# Reading the interface of a minibinder against a DUF1667 protein

The starting design is a helical, 91-residue minibinder that sits against a DUF1667 domain-containing protein from Eubacteriales, mainly through its third and fifth helices.

Target: MKEVTMCCTTCPSGCALVVTVDGDKAVKVEGNTCKRGIKFAEKELVAPERMLTSTILVRCGGQECLIPIKSKEPMPKEKMLDAMTAIKAVRLDHPVKMGEVIIPNIVDCGVDIVACKSMEGQA

Starting design: SNIFDRVAEAAIELGYISESDVEAQKEALGEEPNPVEQLQAIVFLLAQVVSENGLSLSADELKDIIREAAGDEAEALEDEIDDYVEIYAHY

Predicted complex (target, then binder):
Amino acid sequence: MKEVTMCCTTCPSGCALVVTVDGDKAVKVEGNTCKRGIKFAEKELVAPERMLTSTILVRCGGQECLIPIKSKEPMPKEKMLDAMTAIKAVRLDHPVKMGEVIIPNIVDCGVDIVACKSMEGQA
Amino acid sequence: SNIFDRVAEAAIELGYISESDVEAQKEALGEEPNPVEQLQAIVFLLAQVVSENGLSLSADELKDIIREAAGDEAEALEDEIDDYVEIYAHY
Repeated sequence: MKEVTMCCTTCPSGCALVVTVDGDKAVKVEGNTCKRGIKFAEKELVAPERMLTSTILVRCGGQECLIPIKSKEPMPKEKMLDAMTAIKAVRLDHPVKMGEVIIPNIVDCGVDIVACKSMEGQA
Repeated sequence: SNIFDRVAEAAIELGYISESDVEAQKEALGEEPNPVEQLQAIVFLLAQVVSENGLSLSADELKDIIREAAGDEAEALEDEIDDYVEIYAHY
């Protein structure tokens, strides 16, 4: 059995966890301040997920600007590099609204990428 | 102050980014980012926005800025620093 260290992402506290691992099972979790840290550690060992933040290029009125975007919920960490490639390829030529789905089902992971702010309304 | 703010302040002082660059990325963070979300946001900012400002920042320089500004909090996040630099440095 071995020990691994991880940062819990279930709350803003970001507890530093020390997890005793047997294969892909968390047999002991230390450093958590609540029971959600235990569930996080179990999930992290088999299928880590993260929120994705980025920007998207929008051309509006002949000018280019970057609009902040994020995944609507945590997505598989292992797919984030492929997701960034897909995001980098997107070029929008119309206004966007806060919360609008920019890329549905990013990299086939079941998670939508949404706009974090509205752009002025020219279409 | 949190890890995002400390690293962003250092990067502004070094001339890599501006306060408006930071403000744009903070809108993506939401209300209660955990330290991992904060780290992701600042790595993205330094990897992408610095290049868009016409400057160059190597992966090693990016890691050094983060570690120096974050201090002890960087120890808990070493694996995440390496992972996010790899993810965003291709960008």

On helix 3, binder Gln40 hydrogen-bonds to the backbone of target Met51 and Thr53, while binder Phe44 rests on target Ser54 and Thr55. On helix 5, binder Glu80 forms salt bridges with target Arg50 and Lys77, and the binder's last residues lie along the target helix carrying Met80, Met84 and Lys88.

Every structure and outcome here is a computed prediction, not a laboratory measurement. Each variant is compared with its parent, the best design so far.

## 1. Q40I and E52T

Q: Would Q40I with E52T be expected to raise or lower binding?

A: Lower it, most likely. No reliable pose emerges, so the new contacts are unknown. Isoleucine's side chain cannot replace binder Gln40's hydrogen bonds, a plausible cost, though binder Glu52 also had a contact at stake, with target Leu66.

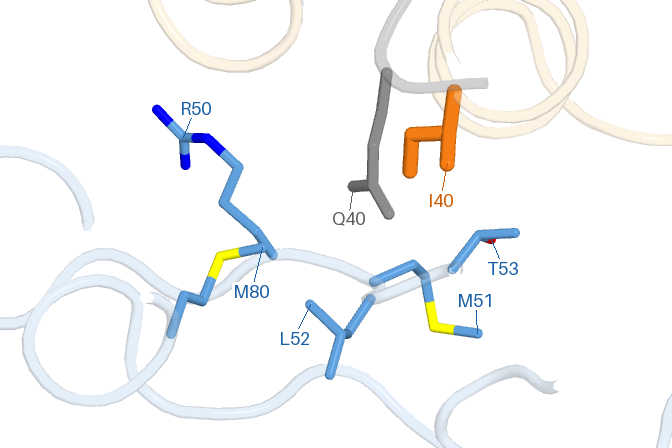
Q40I near target Met51 and Thr53, with the old side chain gray, the new one orange and target residues blue. Dashes in these pictures mark polar contacts in a single prediction; the discussion ignores those that don't recur across predictions.

## 2. Q40K and Y84L

Q: Should I expect Q40K with Y84L to boost binding?

A: No, expect a decline. The pose is again uncertain. The mutations remove both the amide that bonds to the target backbone and the ring resting on target Met80, and either could matter.

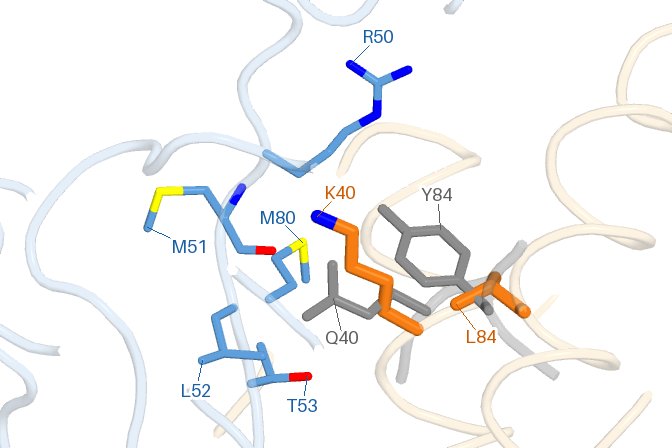
Q40K and Y84L, overlaid on the parent's pose, near target Met51, Thr53 and Met80.

## 3. Q48R and Y91W

Q: Would you expect Q48R with Y91W to help the binder engage?

A: Yes, it should help greatly, and this becomes the parent. Binder Gln48 only grazed target Thr55; arginine hydrogen-bonds to the backbone of target Thr55, Ile87 and Lys88 and leans on Leu66. Its long reach and several donors suit backbone carbonyls. Binder Trp91 keeps tyrosine's packing against target Met84 and Lys88, adding a bond from its backbone to that lysine.

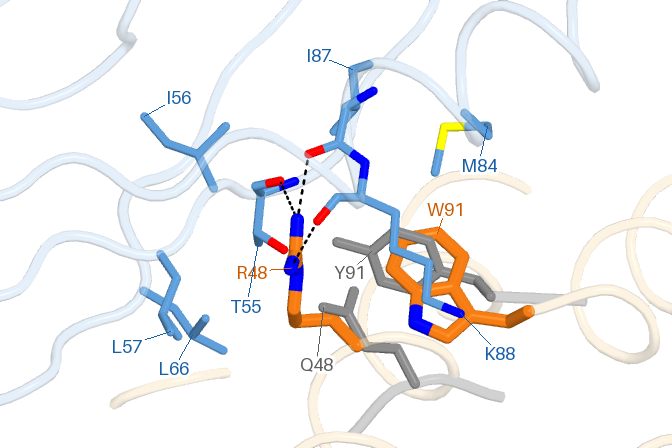
Q48R and Y91W among target Thr55, Leu66, Met84, Ile87 and Lys88.

## 4. Q25N and E37V

Q: Tighter or looser predicted binding after Q25N and E37V?

A: Neither, really, in the prediction, so the parent stays. The shorter binder Asn25 loses a bond to the backbone of target Ser54, while position 37 remains marginal. New hydrogen bonds from binder Asn34 and Gln40 may compensate.

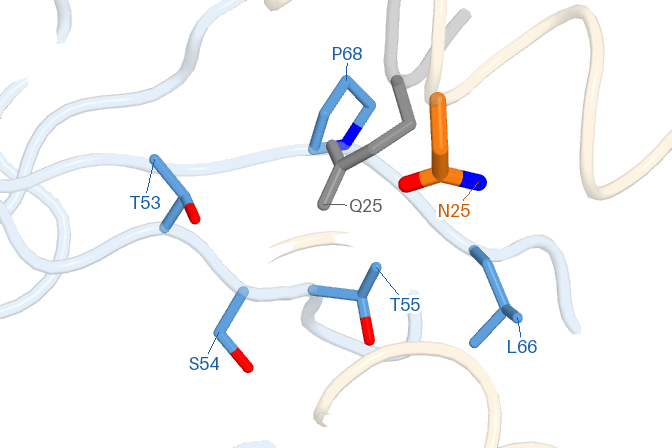
Q25N beside target Ser54, Thr55 and Pro68.

## 5. E32W and E80W

Q: Are E32W and E80W likely to harm binding?

A: Yes, likely very harmful. Binder Trp32 leaves target Pro12, and the pose shifts. Binder Trp80 lies against target Thr9, Phe40 and Arg50, but that packing may not repay the lost salt bridges to Arg50 and Lys77.

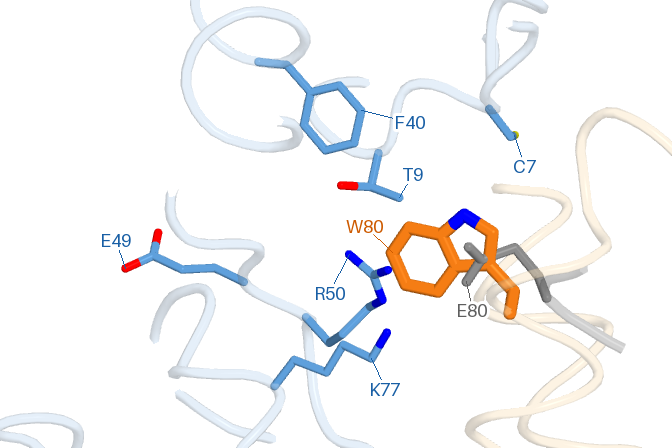
E80W near target Thr9, Phe40, Arg50 and Lys77.

## 6. F44T and R48H

Q: Relative to the parent, would F44T with R48H be expected to raise or lower binding?

A: Lower it sharply, most likely. The small binder Thr44 loses target Met80, which phenylalanine reaches in the parent. Binder His48 still bonds to target Thr55 but no longer to Ile87 or Lys88. Both changes seem to loosen the hold on the target helix.

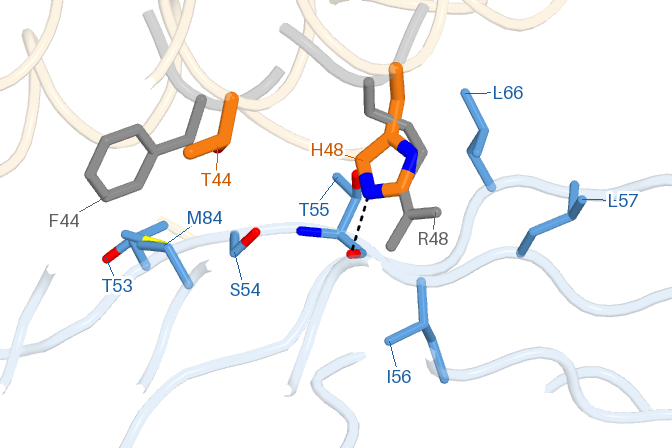
F44T and R48H near target Ser54, Thr55, Leu66 and Met84.

## 7. F44L and E52D

Q: Should I expect F44L with E52D to boost binding?

A: No, expect a steep decline. Binder Leu44 keeps target Ser54 but loses Met80 and Met84, suggesting that hydrophobicity alone is insufficient. Binder Asp52, a carbon shorter than glutamate, gives up a salt bridge to target Arg91.

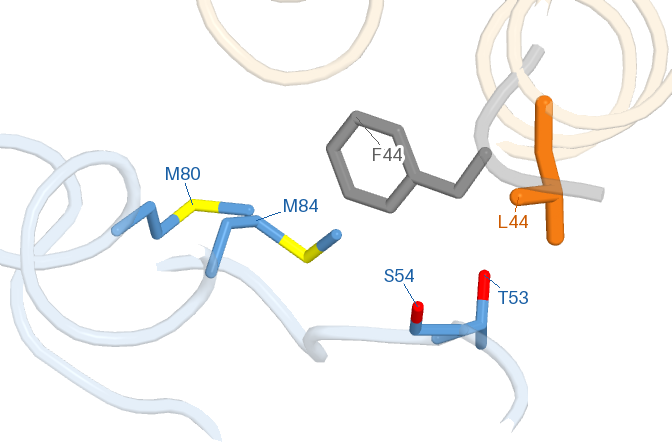
F44L beside target Ser54, Met80 and Met84.

## 8. E32L and R48H

Q: Would you expect E32L with R48H to help engagement?

A: No, it should hinder it badly. Binder His48 touches target Leu66 but here makes none of arginine's hydrogen bonds, a probable cost. Binder Leu32 also loses target Pro12.

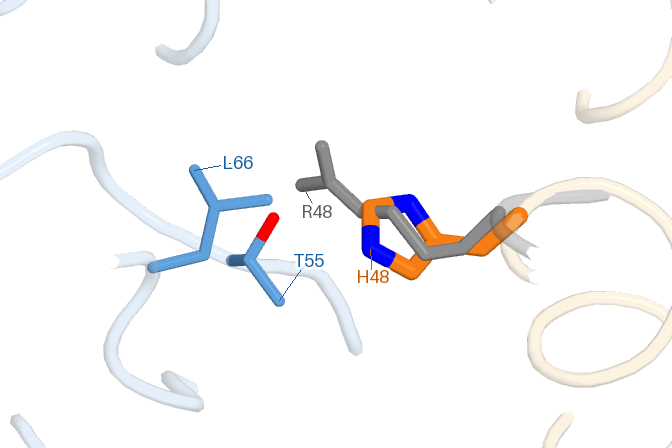
R48H near target Thr55 and Leu66, with the parent overlaid on the new pose.

## 9. V36T and Q40V

Q: Tighter or looser after V36T and Q40V?

A: Much looser, by prediction. Binder Val40 touches target Met51 but has no amide for the backbone bonds, and binder Thr36 loses target Cys7. The pose shifts, as might follow from losing an anchor.

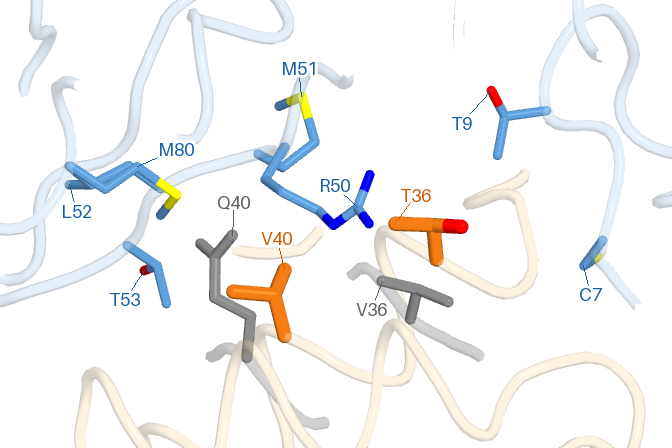
V36T and Q40V near target Cys7, Thr9, Met51 and Thr53.

## 10. E27D and E80Y

Q: Are E27D and E80Y likely to be harmful to binding?

A: Yes, probably severely. Binder Asp27 loses the salt bridge to target Lys117. Binder Tyr80 gains a bond to the backbone of target Cys7, but a neutral ring cannot complement the charges of target Arg50 and Lys77.

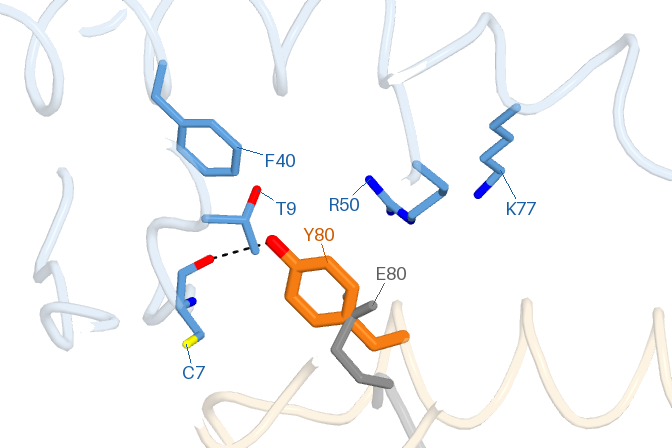
E80Y beside target Cys7, Arg50 and Lys77.

## 11. E32M, L45M, R48Y and D83W

Q: Would E32M, L45M, R48Y and D83W together be expected to raise or lower binding?

A: Lower it greatly, most likely. The pose moves, and neither new methionine finds a stable contact. Binder Tyr48 bonds to the backbone of target Leu66 in place of arginine's wider network. Binder Trp83 meets target Lys77 and Leu81 but forfeits a salt bridge. Lost polar pairing may be the problem.

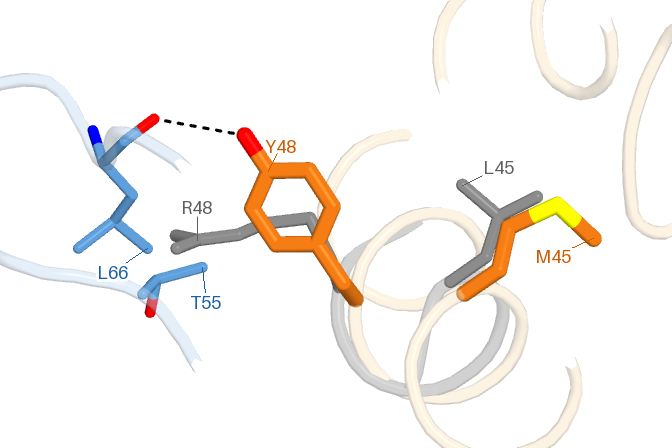
R48Y and L45M near target Thr55 and Leu66, with the parent overlaid on the new pose.

## 12. L29V and F44M

Q: Should I expect a boost from L29V with F44M?

A: No, expect a large drop. Binder Met44 settles on target Thr53 and Ser54, leaving Met80 and Met84. Binder Leu29 had only a glancing contact to lose, so the missing ring is the likelier cause.

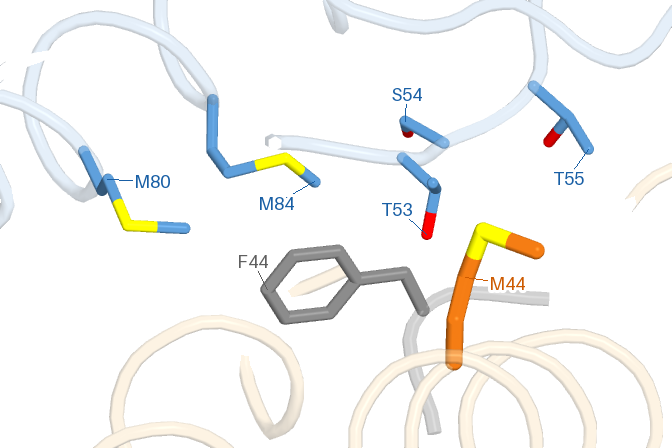
F44M among target Thr53, Ser54, Met80 and Met84.

## 13. Q25D and F44L

Q: Would you expect Q25D with F44L to help the binder engage?

A: No, it should hinder engagement considerably. Binder Leu44 again misses target Met80 and Met84. Binder Asp25 loses the bond to target Ser54, but variant 4 tolerates that loss, which points toward position 44 or the added charge.

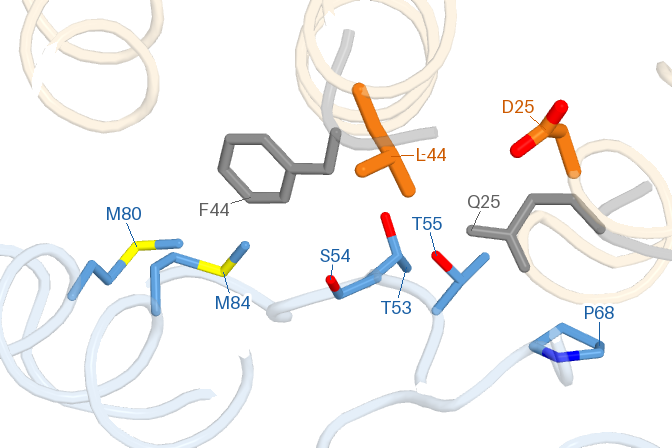
F44L and Q25D near target Ser54, Thr55, Met80 and Met84.

## 14. A24N, Q38L, S51N and A89E

Q: Tighter or looser after A24N, Q38L, S51N and A89E?

A: Tighter, as modelled, and all four carry forward. Binder Asn24 hydrogen-bonds to target Lys117 and the Leu66 backbone while resting on Pro68, which alanine only brushed. Binder Asn51 skims target Lys88, and the other two make no lasting contact. The new bonds are suggestive, but no mutation is tested alone.

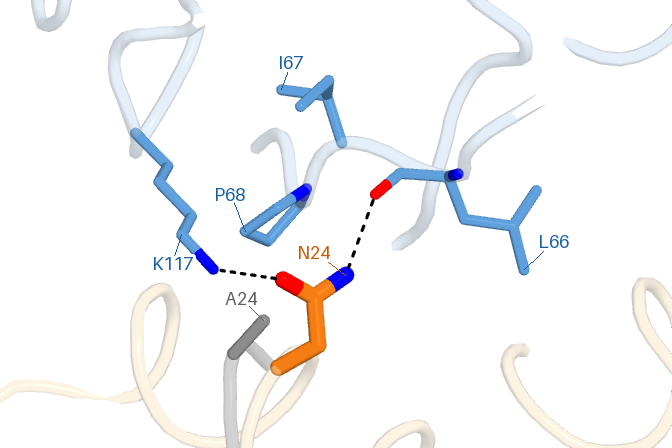
A24N beside target Leu66, Pro68 and Lys117.

## 15. E80D and H90R

Q: Are E80D and H90R likely to harm binding?

A: No, likely beneficial, and this becomes the parent. Binder Asp80 keeps the salt bridges to target Arg50 and Lys77 without crowding target Glu44, which plausibly eases repulsion. Binder Arg90 also lies against target Leu81, which histidine scarcely reached.

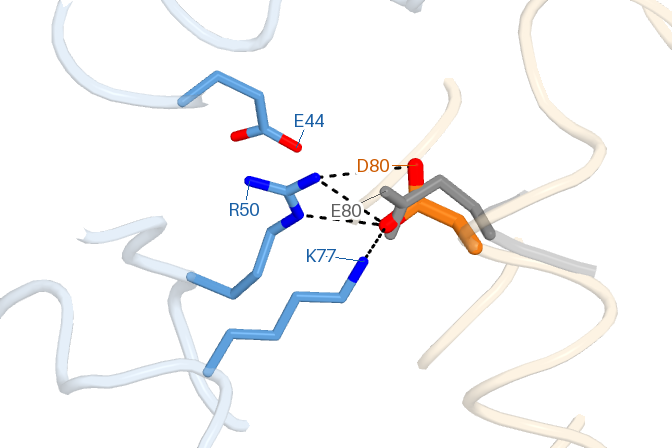
E80D among target Glu44, Arg50 and Lys77.

## 16. E27Y, F44H, R48M and W91D

Q: Would E27Y, F44H, R48M and W91D be expected to raise or lower binding relative to the parent?

A: Lower it substantially, most likely. Binder His44 loses target Met80 and Met84, binder Met48 disengages, and binder Asp91 only grazes target Lys88. Binder Tyr27 gains packing against target Pro68 and Lys117, apparently too little to compensate.

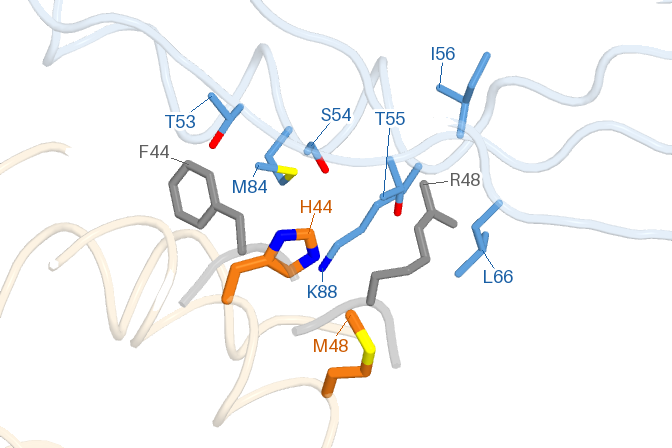
F44H and R48M near target Ser54, Thr55, Leu66 and Met84.

## 17. A28Q and I87Y

Q: Should I expect A28Q with I87Y to boost binding?

A: No, expect a sharp decline. Binder Gln28 keeps target Cys116 and adds Thr53 and Pro68, while binder Tyr87 retains target Met80, Leu81 and Met84. The contacts do not explain the result, though both side chains are bulkier.

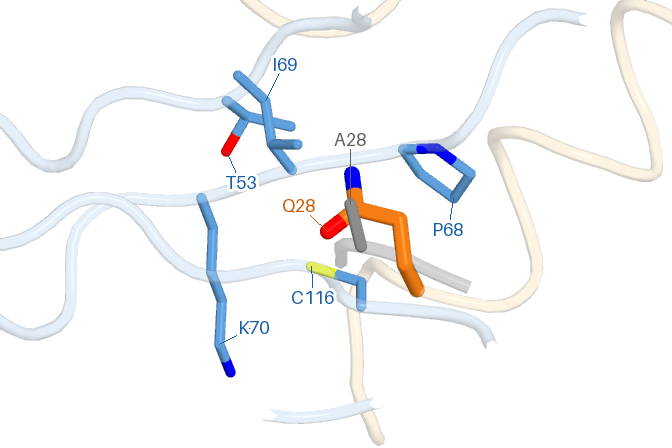
A28Q beside target Thr53, Pro68 and Cys116.

## 18. Q40W and R90W

Q: Would you expect Q40W with R90W to help engagement?

A: No, it should hinder it greatly. Binder Trp40 keeps the bond to target Thr53 but loses the one to Met51. It reaches target Met80 and Met84 as binder Phe44 loses Met80, suggesting that the rings compete for space. Binder Trp90 stays on target Leu81.

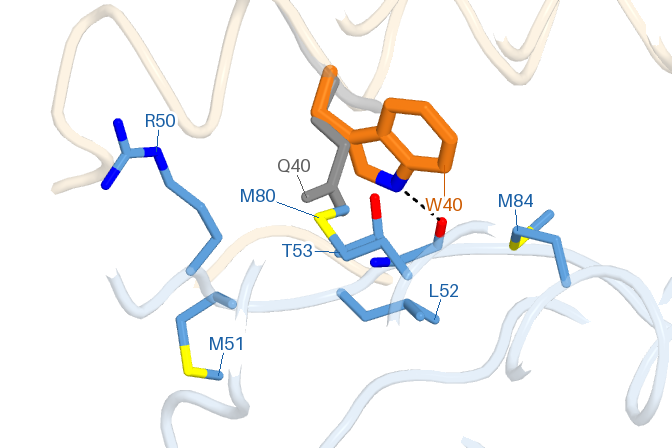
Q40W among target Met51, Thr53, Met80 and Met84.

## 19. N24A and W91Y

Q: Tighter or looser after N24A and W91Y?

A: Neither, really, as computed, and the parent stays. Binder Tyr91 makes tryptophan's contacts, while binder Ala24 loses asparagine's hydrogen bonds. Unless these reversions offset each other, Q48R probably drives the gain in variant 3, and Asn24 alone does not explain variant 14.

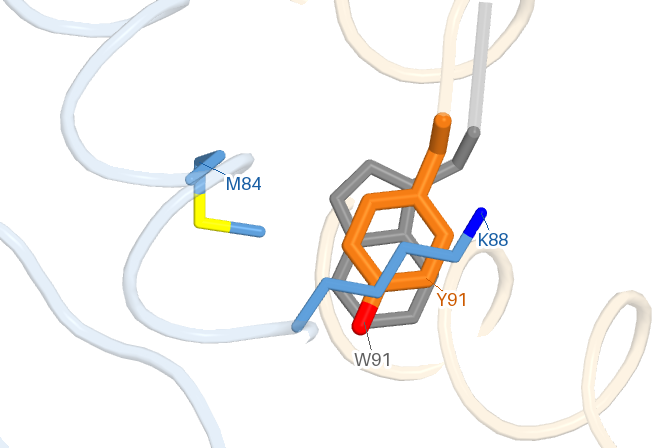
W91Y beside target Met84 and Lys88.

## What this target wants

The best design is variant 15, predicted to bind far better than the start, with a confidently modelled interface. It carries A24N, Q38L, Q48R, S51N, E80D, A89E, H90R and Y91W.

Final design: SNIFDRVAEAAIELGYISESDVENQKEALGEEPNPVELLQAIVFLLARVVNENGLSLSADELKDIIREAAGDEAEALEDDIDDYVEIYERW

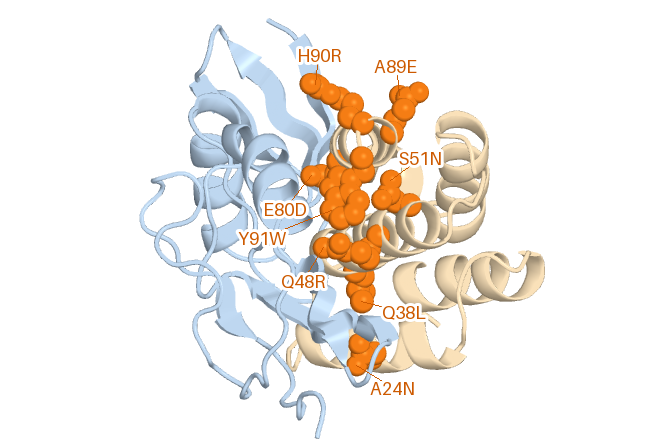
The final complex, with the target pale blue, the binder pale orange and side chains that differ from the start as orange spheres.

Because mutations come in groups, each preference is an inference. On binder helix 3, the predictions favor Gln40 for bonding to the backbone of target Met51 and Thr53, Phe44 for covering target Met80 and Met84, and Arg48 for donating hydrogen bonds to target Thr55. Farther along the binder, they favor an acid at 80, perhaps best a short one, between target Arg50 and Lys77, and either tyrosine or tryptophan at 91.

They disfavor replacing the amide at 40, the phenyl ring at 44 or the arginine at 48, trading salt bridges for aromatic packing, and enlarging 28 and 87 together. On this surface, well-matched chemistry appears to matter more than extra contact.